# Reading a nanobody's interface with a DUF465 protein

The target is a DUF465 domain-containing protein from Bradyrhizobium. Its binding site lies on helices, where nonpolar side chains sit among polar and charged ones.

Target sequence, which may be one domain of the protein: MDRTMFQQHLAMAERHVALSEKHLLKQEALIAELDRDGHDTADAVELLATMRATQRLHLQDRDRLLTELER

The binder is a nanobody of 119 residues, starting from: EVQLVESGGGLVQPGRSLTLSCAASGFTVSSYIMGWYRQAPGKQRELVAAISAGATMYADSVKGRFTISRDNAKNSIYLQMNSLRPEDTALYYCARIDISAGGGVHDYWGQGTQVTVSS

Co-folded model of the target and the binder:
């Protein structure tokens, strides 16, 4: 993979990191609202765990690509 | 048509190992984040492990004992489960994790494979 392709993949990983942060904030707010209103939160909490896992994977992919570009 | 087929479950004694397999068709596993979830009776389903193109992630309760892996030639993912405990007893599901721009839900799940850890 040449430098240009690494840069394109890095831009995509950075976009995924930003999008996942936005989704996490919305989901945390939803859970707080459900809990405050006395509604069941189990499904929303399960999805939050998946969103957190996805963000961690995107962060690791970004960091890997940054390391490759510094070589 | 997207299909996920889990296999490899069974009844084992505490401290033993099992390997779960998930064969995918209708899509390429390396192009998606794939995961293993589990659900015990009366409990909420939980994410156990996930794998992307370059990274893996695990629930704290299984770190150091479970390993997720991918075989692109077989279009499959695996879960190696070592040092099994009774609390690992659950129905285990393979999933393609697809979170839409609006924060949607998982699109695809297999039927599950039962793991029972009992003395």
């Amino acid at each position: 993979m040449d430098r240009t392709m690494f840069q394109q993949h890095l831009a995509m990983a950075e976009r995924h990191v930003a999008l996942s942060e936005k989704h996490l904030l919305k989901q945390e707010a939803l859970i707080a609202e459900l809990d405050r209103d006395g509604h069941d939160t189990a499904d929303a909490v399960e999805l939050l765990a998946t969103m957190r896992a996805t963000q961690r994977l995107h962060l690791q992919d970004r960091d890997r690509l940054l390391t490759e570009l510094e070589r | 048509e997207v299909q996920l087929v889990e296999s490899g479950g069974g009844l084992v004694q505490p401290g033993r190992s099992l390997t779960l397999s998930c064969a995918a068709s209708g899509f390429t596993v390396s192009s998606y984040i794939m995961g293993w979830y589990r659900q015990a009776p009366g409990k909420q389903r939980e994410l156990v492990a996930a794998i992307s193109a370059g990274a893996t992630m695990y629930a704290d309760s299984v770190k150091g004992r479970f390993t997720i892996s991918r075989d692109n030639a077989k279009n499959s993912i695996y879960l190696q489960m070592n040092s099994l405990r009774p609390e690992d007893t659950a129905l285990y599901y393979c999933a393609r994790i697809d979170i839409s721009a609006g924060g949607g839900v998982h699109d695809y799940w297999g039927q599950g494979t039962q793991v029972t850890v009992s003395s």

Numbering runs sequentially along each chain and follows no antibody scheme. All structures and changes in binding here come from computation, not measurement.

Initially, binder I33 in CDR1, the first binding loop, rests on target T54 and L57. CDR2 lies along the target from A53 to D61, and I97 in CDR3 meets target T50. Framework residues Y37 and Q44 hydrogen-bond to target T50 and D43, respectively. Each mutant carries swaps in the binder and is ranked against the baseline, the best design so far.

## CDR3 and CDR2 on the helices

Does G102S in CDR3 help or harm binding? Neither, really, according to the prediction. The glycine only grazes target H23, and the serine only grazes target M51, so its hydroxyl finds no steady partner. Binder Q44 loses its hydrogen bond to target D43 with little net effect. The starting design remains the baseline.

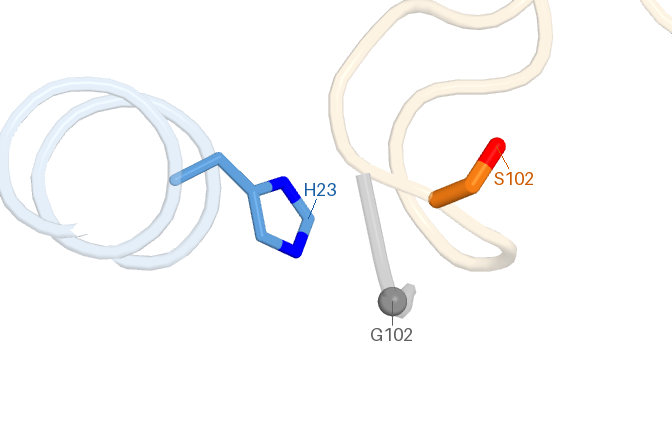
G102S near target H23, with the old side chain in gray, the new one in orange and target residues in blue. Here and below, any dashes link polar atoms that lie close in one sampled model; the text follows the consensus of the predictions, so the two can differ.

Is A53R/G54F in CDR2 a gain, a loss or neutral? A predicted gain. Binder A53 has no steady contact, whereas R53 leans on target H9 and hydrogen-bonds through its backbone to target D61. F54 keeps the glycine's backbone bond to D61 and adds a ring against target D61, R64 and L65. Farther off, binder V105 settles onto target L47 and M51. The extra buried surface probably helps, though this comparison cannot divide the credit. Both swaps enter the baseline.

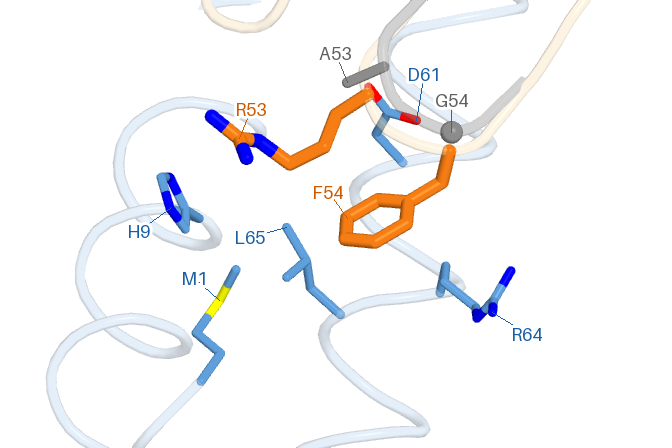
A53R/G54F with target M1, H9, D61, R64 and L65.

## Around target L57 and D61

Does I33L in CDR1 make this a weaker binder? Yes, it is predicted to be much weaker. In the baseline, I33 fits against target T54, L57 and H58, but with leucine the nanobody cannot be placed reliably. The two side chains are the same size and branch at different carbons, which suggests that shape matters here as well as greasiness.

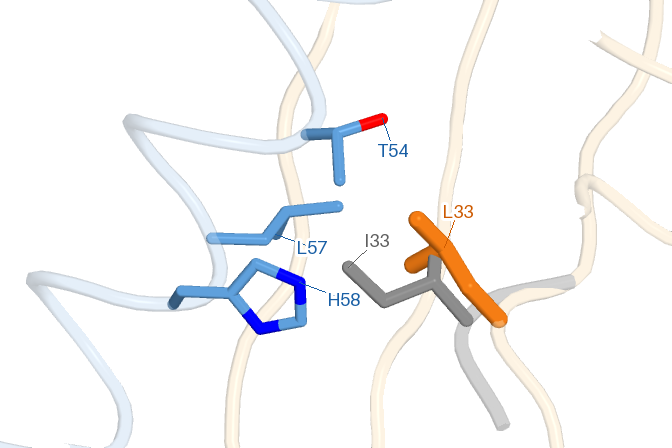
I33L with target T54, L57 and H58.

Is F54G/I99V likely to gain or lose affinity? It is expected to lose a great deal. One swap removes the ring from target D61, R64 and L65. The other shortens a CDR3 residue that touches target H16, S20 and H23 and bonds to H23 through its backbone. No dependable complex emerges. Both swaps remove nonpolar surface, and either could be responsible.

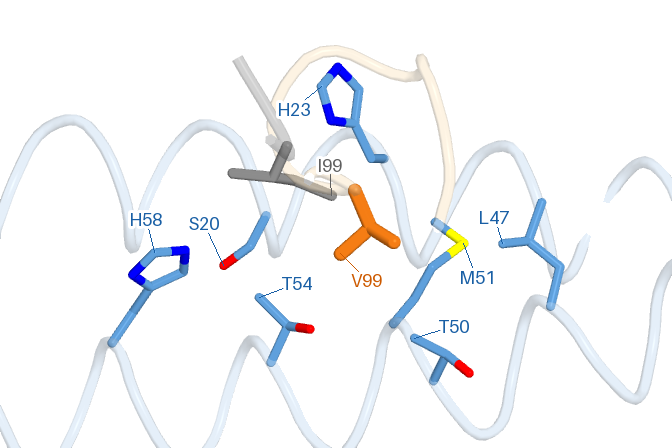
The I99V swap with target residues including S20, H23, M51 and T54.

Does S52I in CDR2 help or harm? It harms predicted binding severely. The serine sits against target L57 and hydrogen-bonds to target D61, while the mutant's placement is uncertain. Isoleucine has no hydroxyl to offer the aspartate, and its bulk may also crowd the helix.

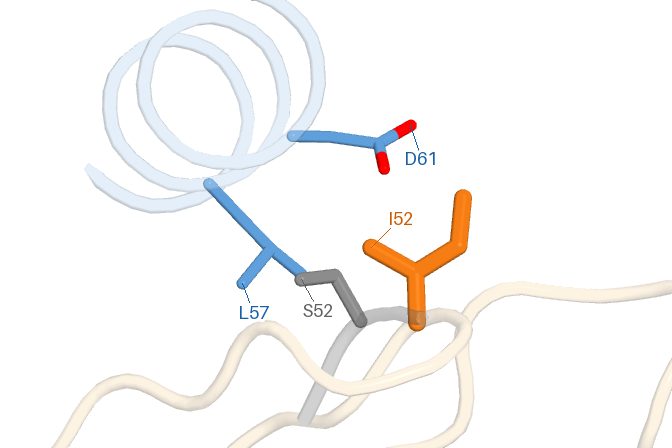
S52I with target L57 and D61.

Does F54W count as a gain, a loss or neutral? A loss, as modelled. Tryptophan keeps the phenylalanine's contacts with target D61, R64 and L65 and also reaches target M1. However, binder R53 loses its backbone bond to D61, and binder V105 leaves target L47 and M51. The larger ring may shift the whole nanobody, so that a local contact comes at a cost elsewhere.

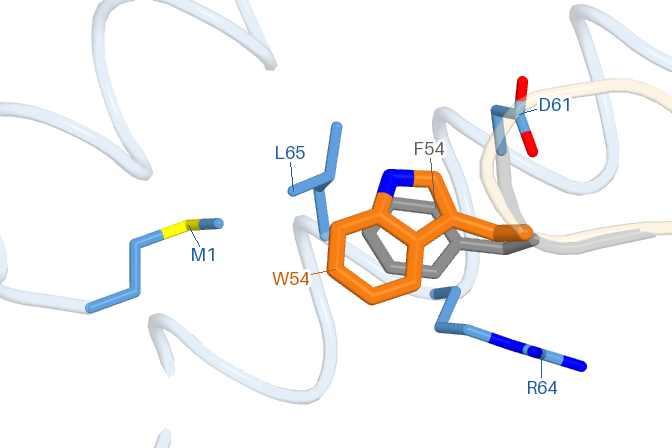
F54W with target M1, D61, R64 and L65.

## CDR3 and its neighbor CDR1

Would G102L weaken binding? No, the prediction is about equivalent. The glycine's faint touch on target H23 gives way to a leucine with no steady partner, while binder I99 replaces I97 against target T54. As with serine, the side chain seems to have little to do here. The baseline keeps G102.

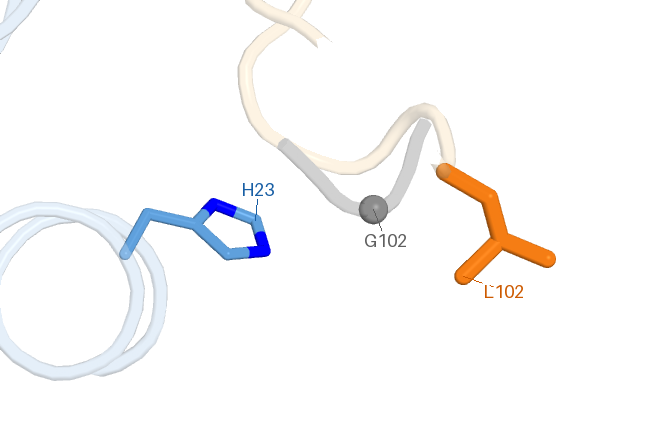
G102L near target H23.

Should I33P/V105P gain or lose affinity? It is predicted to lose heavily. Binder I33 normally covers target T54, L57 and H58, and V105 covers target L47 and M51. The mutant has no trustworthy arrangement on the target. Proline restricts the backbone and removes its amide hydrogen, so either swap could distort a loop as well as disturb its packing.

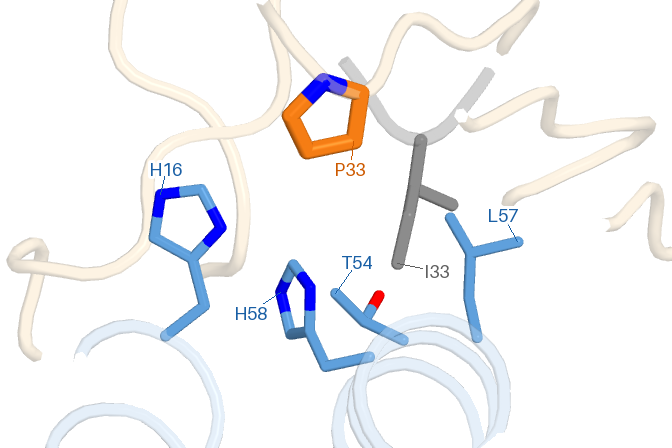
The I33P swap with target H16, T54, L57 and H58.

## Side chains of CDR2 and CDR3

Does F54G alone help or harm? It does great harm to computed binding. Without the ring against target D61, R64 and L65, no convincing complex forms, even though binder R53 remains. This single swap shows how much the baseline depends on F54, and that F54G/I99V did not need its second swap to fare badly.

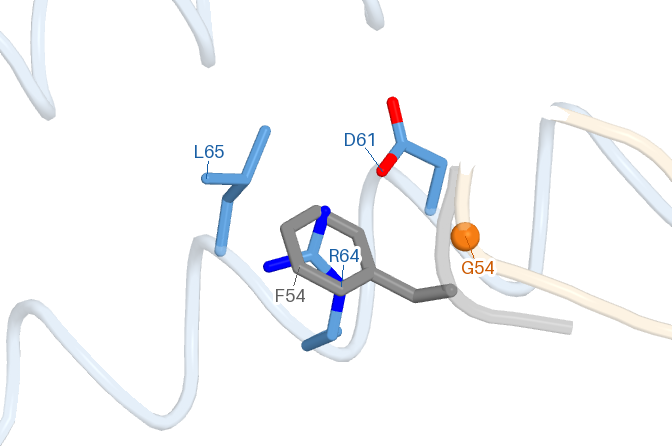
F54G with target D61, R64 and L65.

Is S52V a gain, a loss or neutral? A large predicted loss, with the nanobody's position left unresolved. Valine is closer to serine in size than isoleucine is, yet it too branches near the backbone and cannot hydrogen-bond to target D61 through its side chain. Both results point to a need for something small and polar beside target L57.

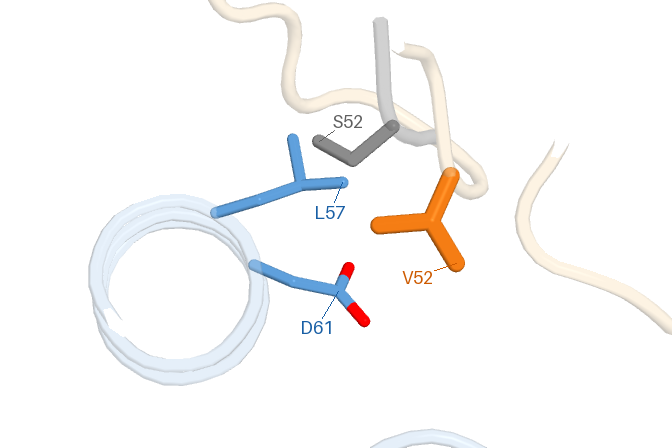
S52V with target L57 and D61.

Does M57I/I99W make a weaker binder? Yes, far weaker in the prediction. Binder M57 in CDR2 lies on target A53 and L57, and I99 lies by target H16, S20 and H23. Their replacements have no reliable contacts to inspect. A stiffer side chain at the first position or a much larger one at the second might fit poorly, but the effects cannot be separated.

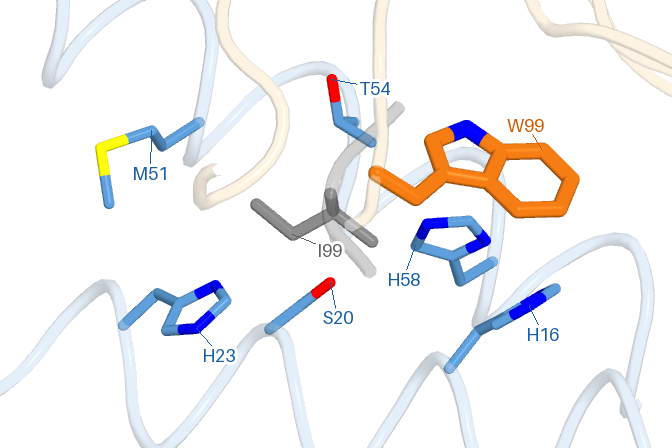
The I99W swap with target residues including H16, S20, H23 and T54.

Is R53N/V105H likely to gain or lose affinity? Likely to lose, by the computed ranking. N53 gives up the arginine's contact with target H9 and its backbone bond to target D61, which it now only brushes. The more polar H105 scarcely meets target L47, where valine covered both L47 and M51. Binder G103 gains a backbone bond to target T54, but I99 loses its contact with target S20 and its bond to H23. Either loop may account for the decline.

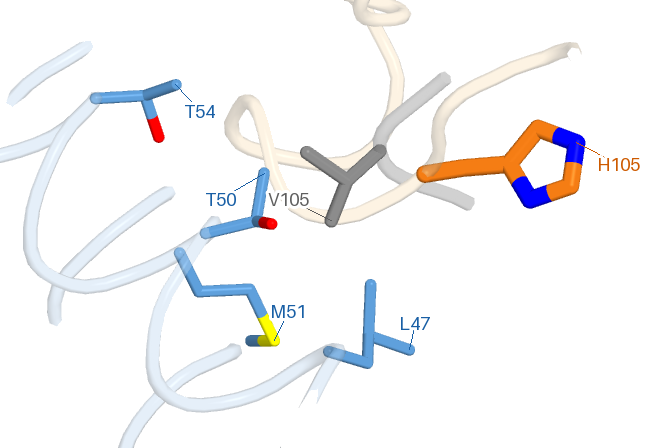
The V105H swap with target L47, T50, M51 and T54.

Does R53S/A55R help or harm? It is predicted to harm binding badly, and the mutant has no settled position. Serine is probably too short to reach target H9 as R53 does. Meanwhile, a long, charged arginine replaces the small binder A55 against target Q60. Keeping an arginine somewhere in CDR2 is evidently not enough, although neither swap can be blamed alone.

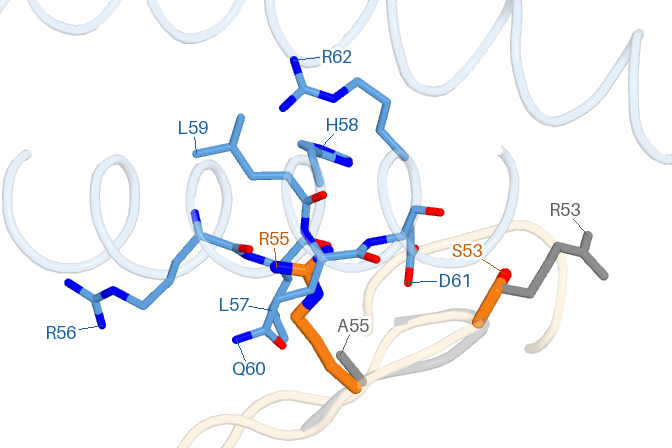
R53S/A55R laid onto the baseline's pose, with target residues R56 through R62.

Is A55F a gain, a loss or neutral? A large loss in predicted binding. The alanine touches target Q60, whereas the phenylalanine meets target E21, K22 and L25 with the nanobody in a different pose. A plausible reading is that the ring cannot fit in the original arrangement, and that its new contacts are a poor substitute.

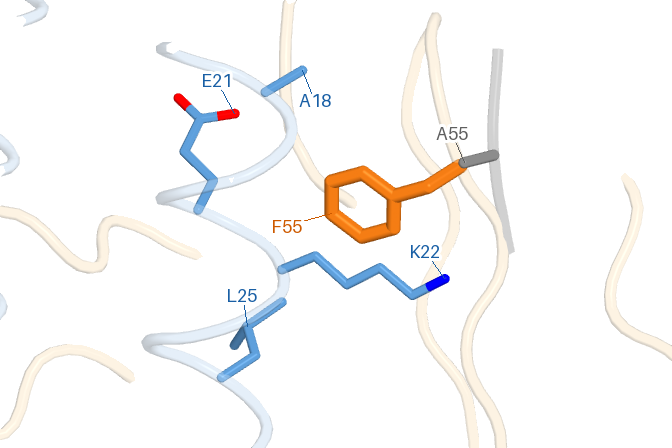
A55F with target A18, E21, K22 and L25, the old binder laid onto the new pose.

## CDR2 along the helix from target A53 to L65

Does A50S weaken the binder? Yes, the predicted weakening is large. Binder A50 makes only slight contact with target L57, yet adding a hydroxyl leaves no credible placement. The contacts do not explain an effect of this size.

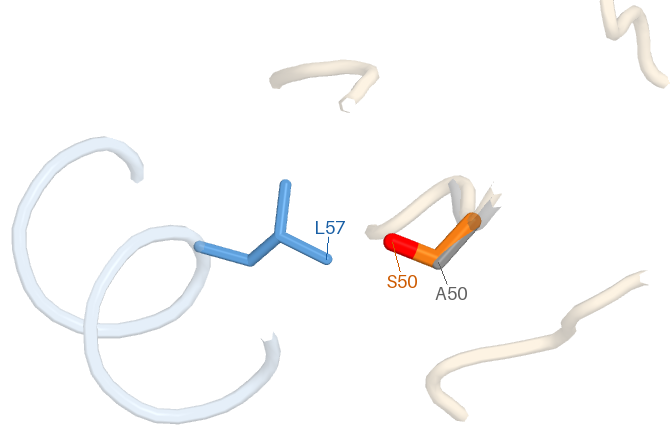
A50S laid onto the baseline's pose, beside target L57.

Is M57D likely to gain or lose affinity? It is expected to gain a great deal. Aspartate keeps the methionine's contacts with target A53 and L57 and adds a salt bridge to target R56. That pairing of opposite charges probably outweighs what disappears elsewhere: binder R53's backbone bond to target D61, I97's contact with target T54 and I99's with target H16. M57D joins A53R/G54F in the baseline.

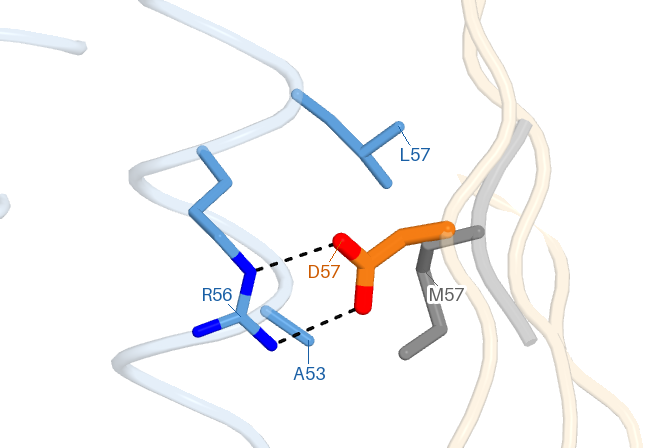
M57D with target A53, R56 and L57.

On this baseline, does F54R help or harm? It harms modelled binding greatly. Arginine makes backbone bonds to target D61 and R64 and still touches L65, but the ring's packing against D61 and R64 is gone. Binder I33 also leaves target H58, and Q44 loses its bond to target D43. A flexible, positive side chain seems a poor replacement for a flat ring beside the target's own arginine.

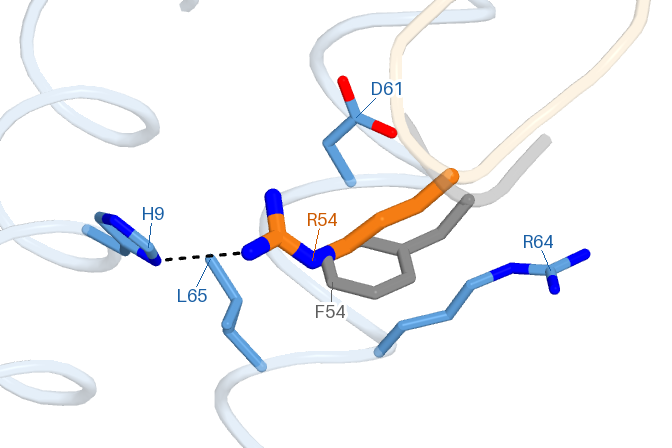
F54R with target H9, D61, R64 and L65.

Is A50L a gain, a loss or neutral? A large computed loss. Leucine presses against target A53 and L57, where alanine hardly reached L57, and binder I99 picks up target S20. However, framework R45 loses its salt bridge to target E46. The added bulk may tilt the nanobody. Since serine also fares badly, this position may have room for little more than a methyl group.

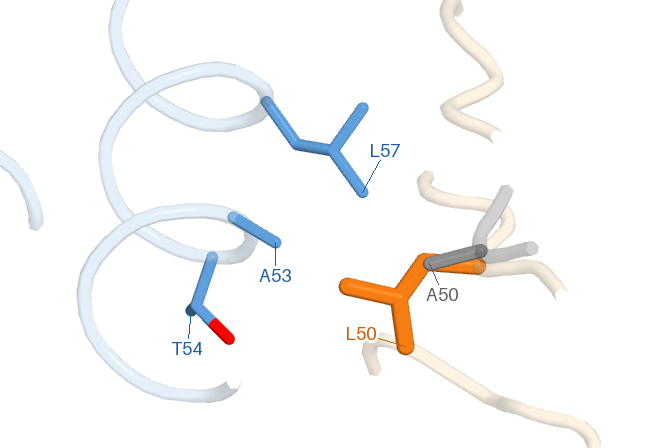
A50L with target A53, T54 and L57.

Does F54I make a weaker binder? Yes, much weaker, as predicted. Isoleucine still touches target D61 and R64, but loses L65 and the backbone bond to D61. Binder I99 gains a backbone bond to target H23, while Q44 loses its bond to target D43. Being nonpolar appears insufficient here without the reach and flat shape of phenylalanine.

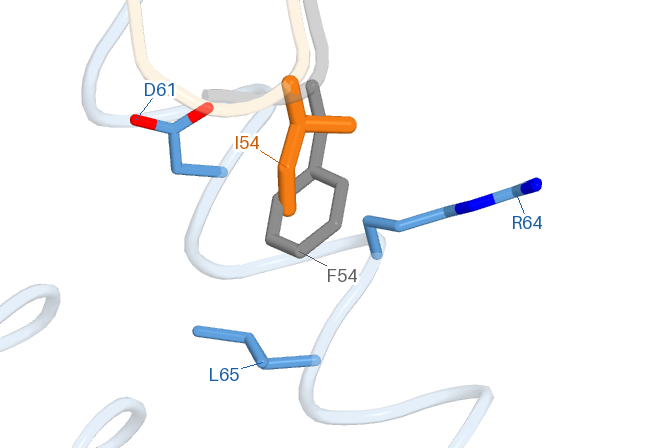
F54I with target D61, R64 and L65.

## The whole interface

The best design in the series is A53R/G54F/M57D. Its interface is modelled with confidence, and its predicted binding is far better than that of the start.

Its sequence is: EVQLVESGGGLVQPGRSLTLSCAASGFTVSSYIMGWYRQAPGKQRELVAAISRFATDYADSVKGRFTISRDNAKNSIYLQMNSLRPEDTALYYCARIDISAGGGVHDYWGQGTQVTVSS

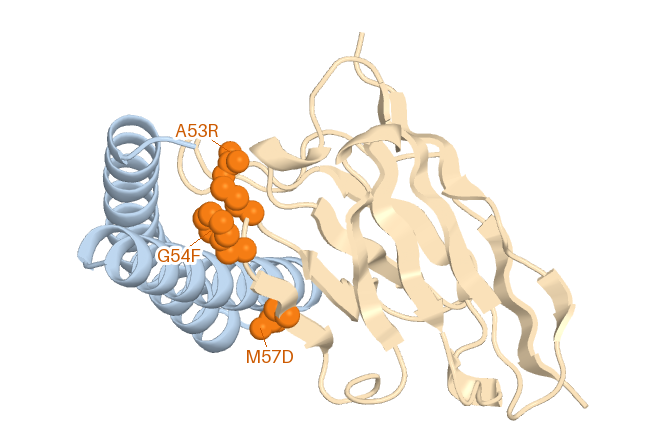
The whole final complex, with the target in pale blue, the binder in pale orange and the A53R/G54F/M57D side chains as orange spheres.

The predictions favor a binder that closely fits the target helix from T50 to L65. At binder position 54 they favor phenylalanine against target D61, R64 and L65. Tryptophan does worse, and glycine, arginine and isoleucine do far worse. At binder 57 they favor aspartate, paired with target R56. Between these, binder S52 offers a small hydrogen-bond donor to target D61, and I33 supplies a particular nonpolar shape against target T54, L57 and H58.

Around that core, binder R53 meets target H9, I99 meets target T54 and V105 meets target L47, though none of the three is tested alone. The framework adds polar links from Y37, Q44 and R45 to target T50, D43 and E46, respectively. Binder position 102 accepts serine or leucine without clear benefit.

The predictions argue against enlarging the binder's alanines at 50 and 55, putting branched nonpolar residues at 52, changing the branching at 33, or placing prolines at 33 and 105 together. On this target, they reward matched shape and charge over added bulk alone.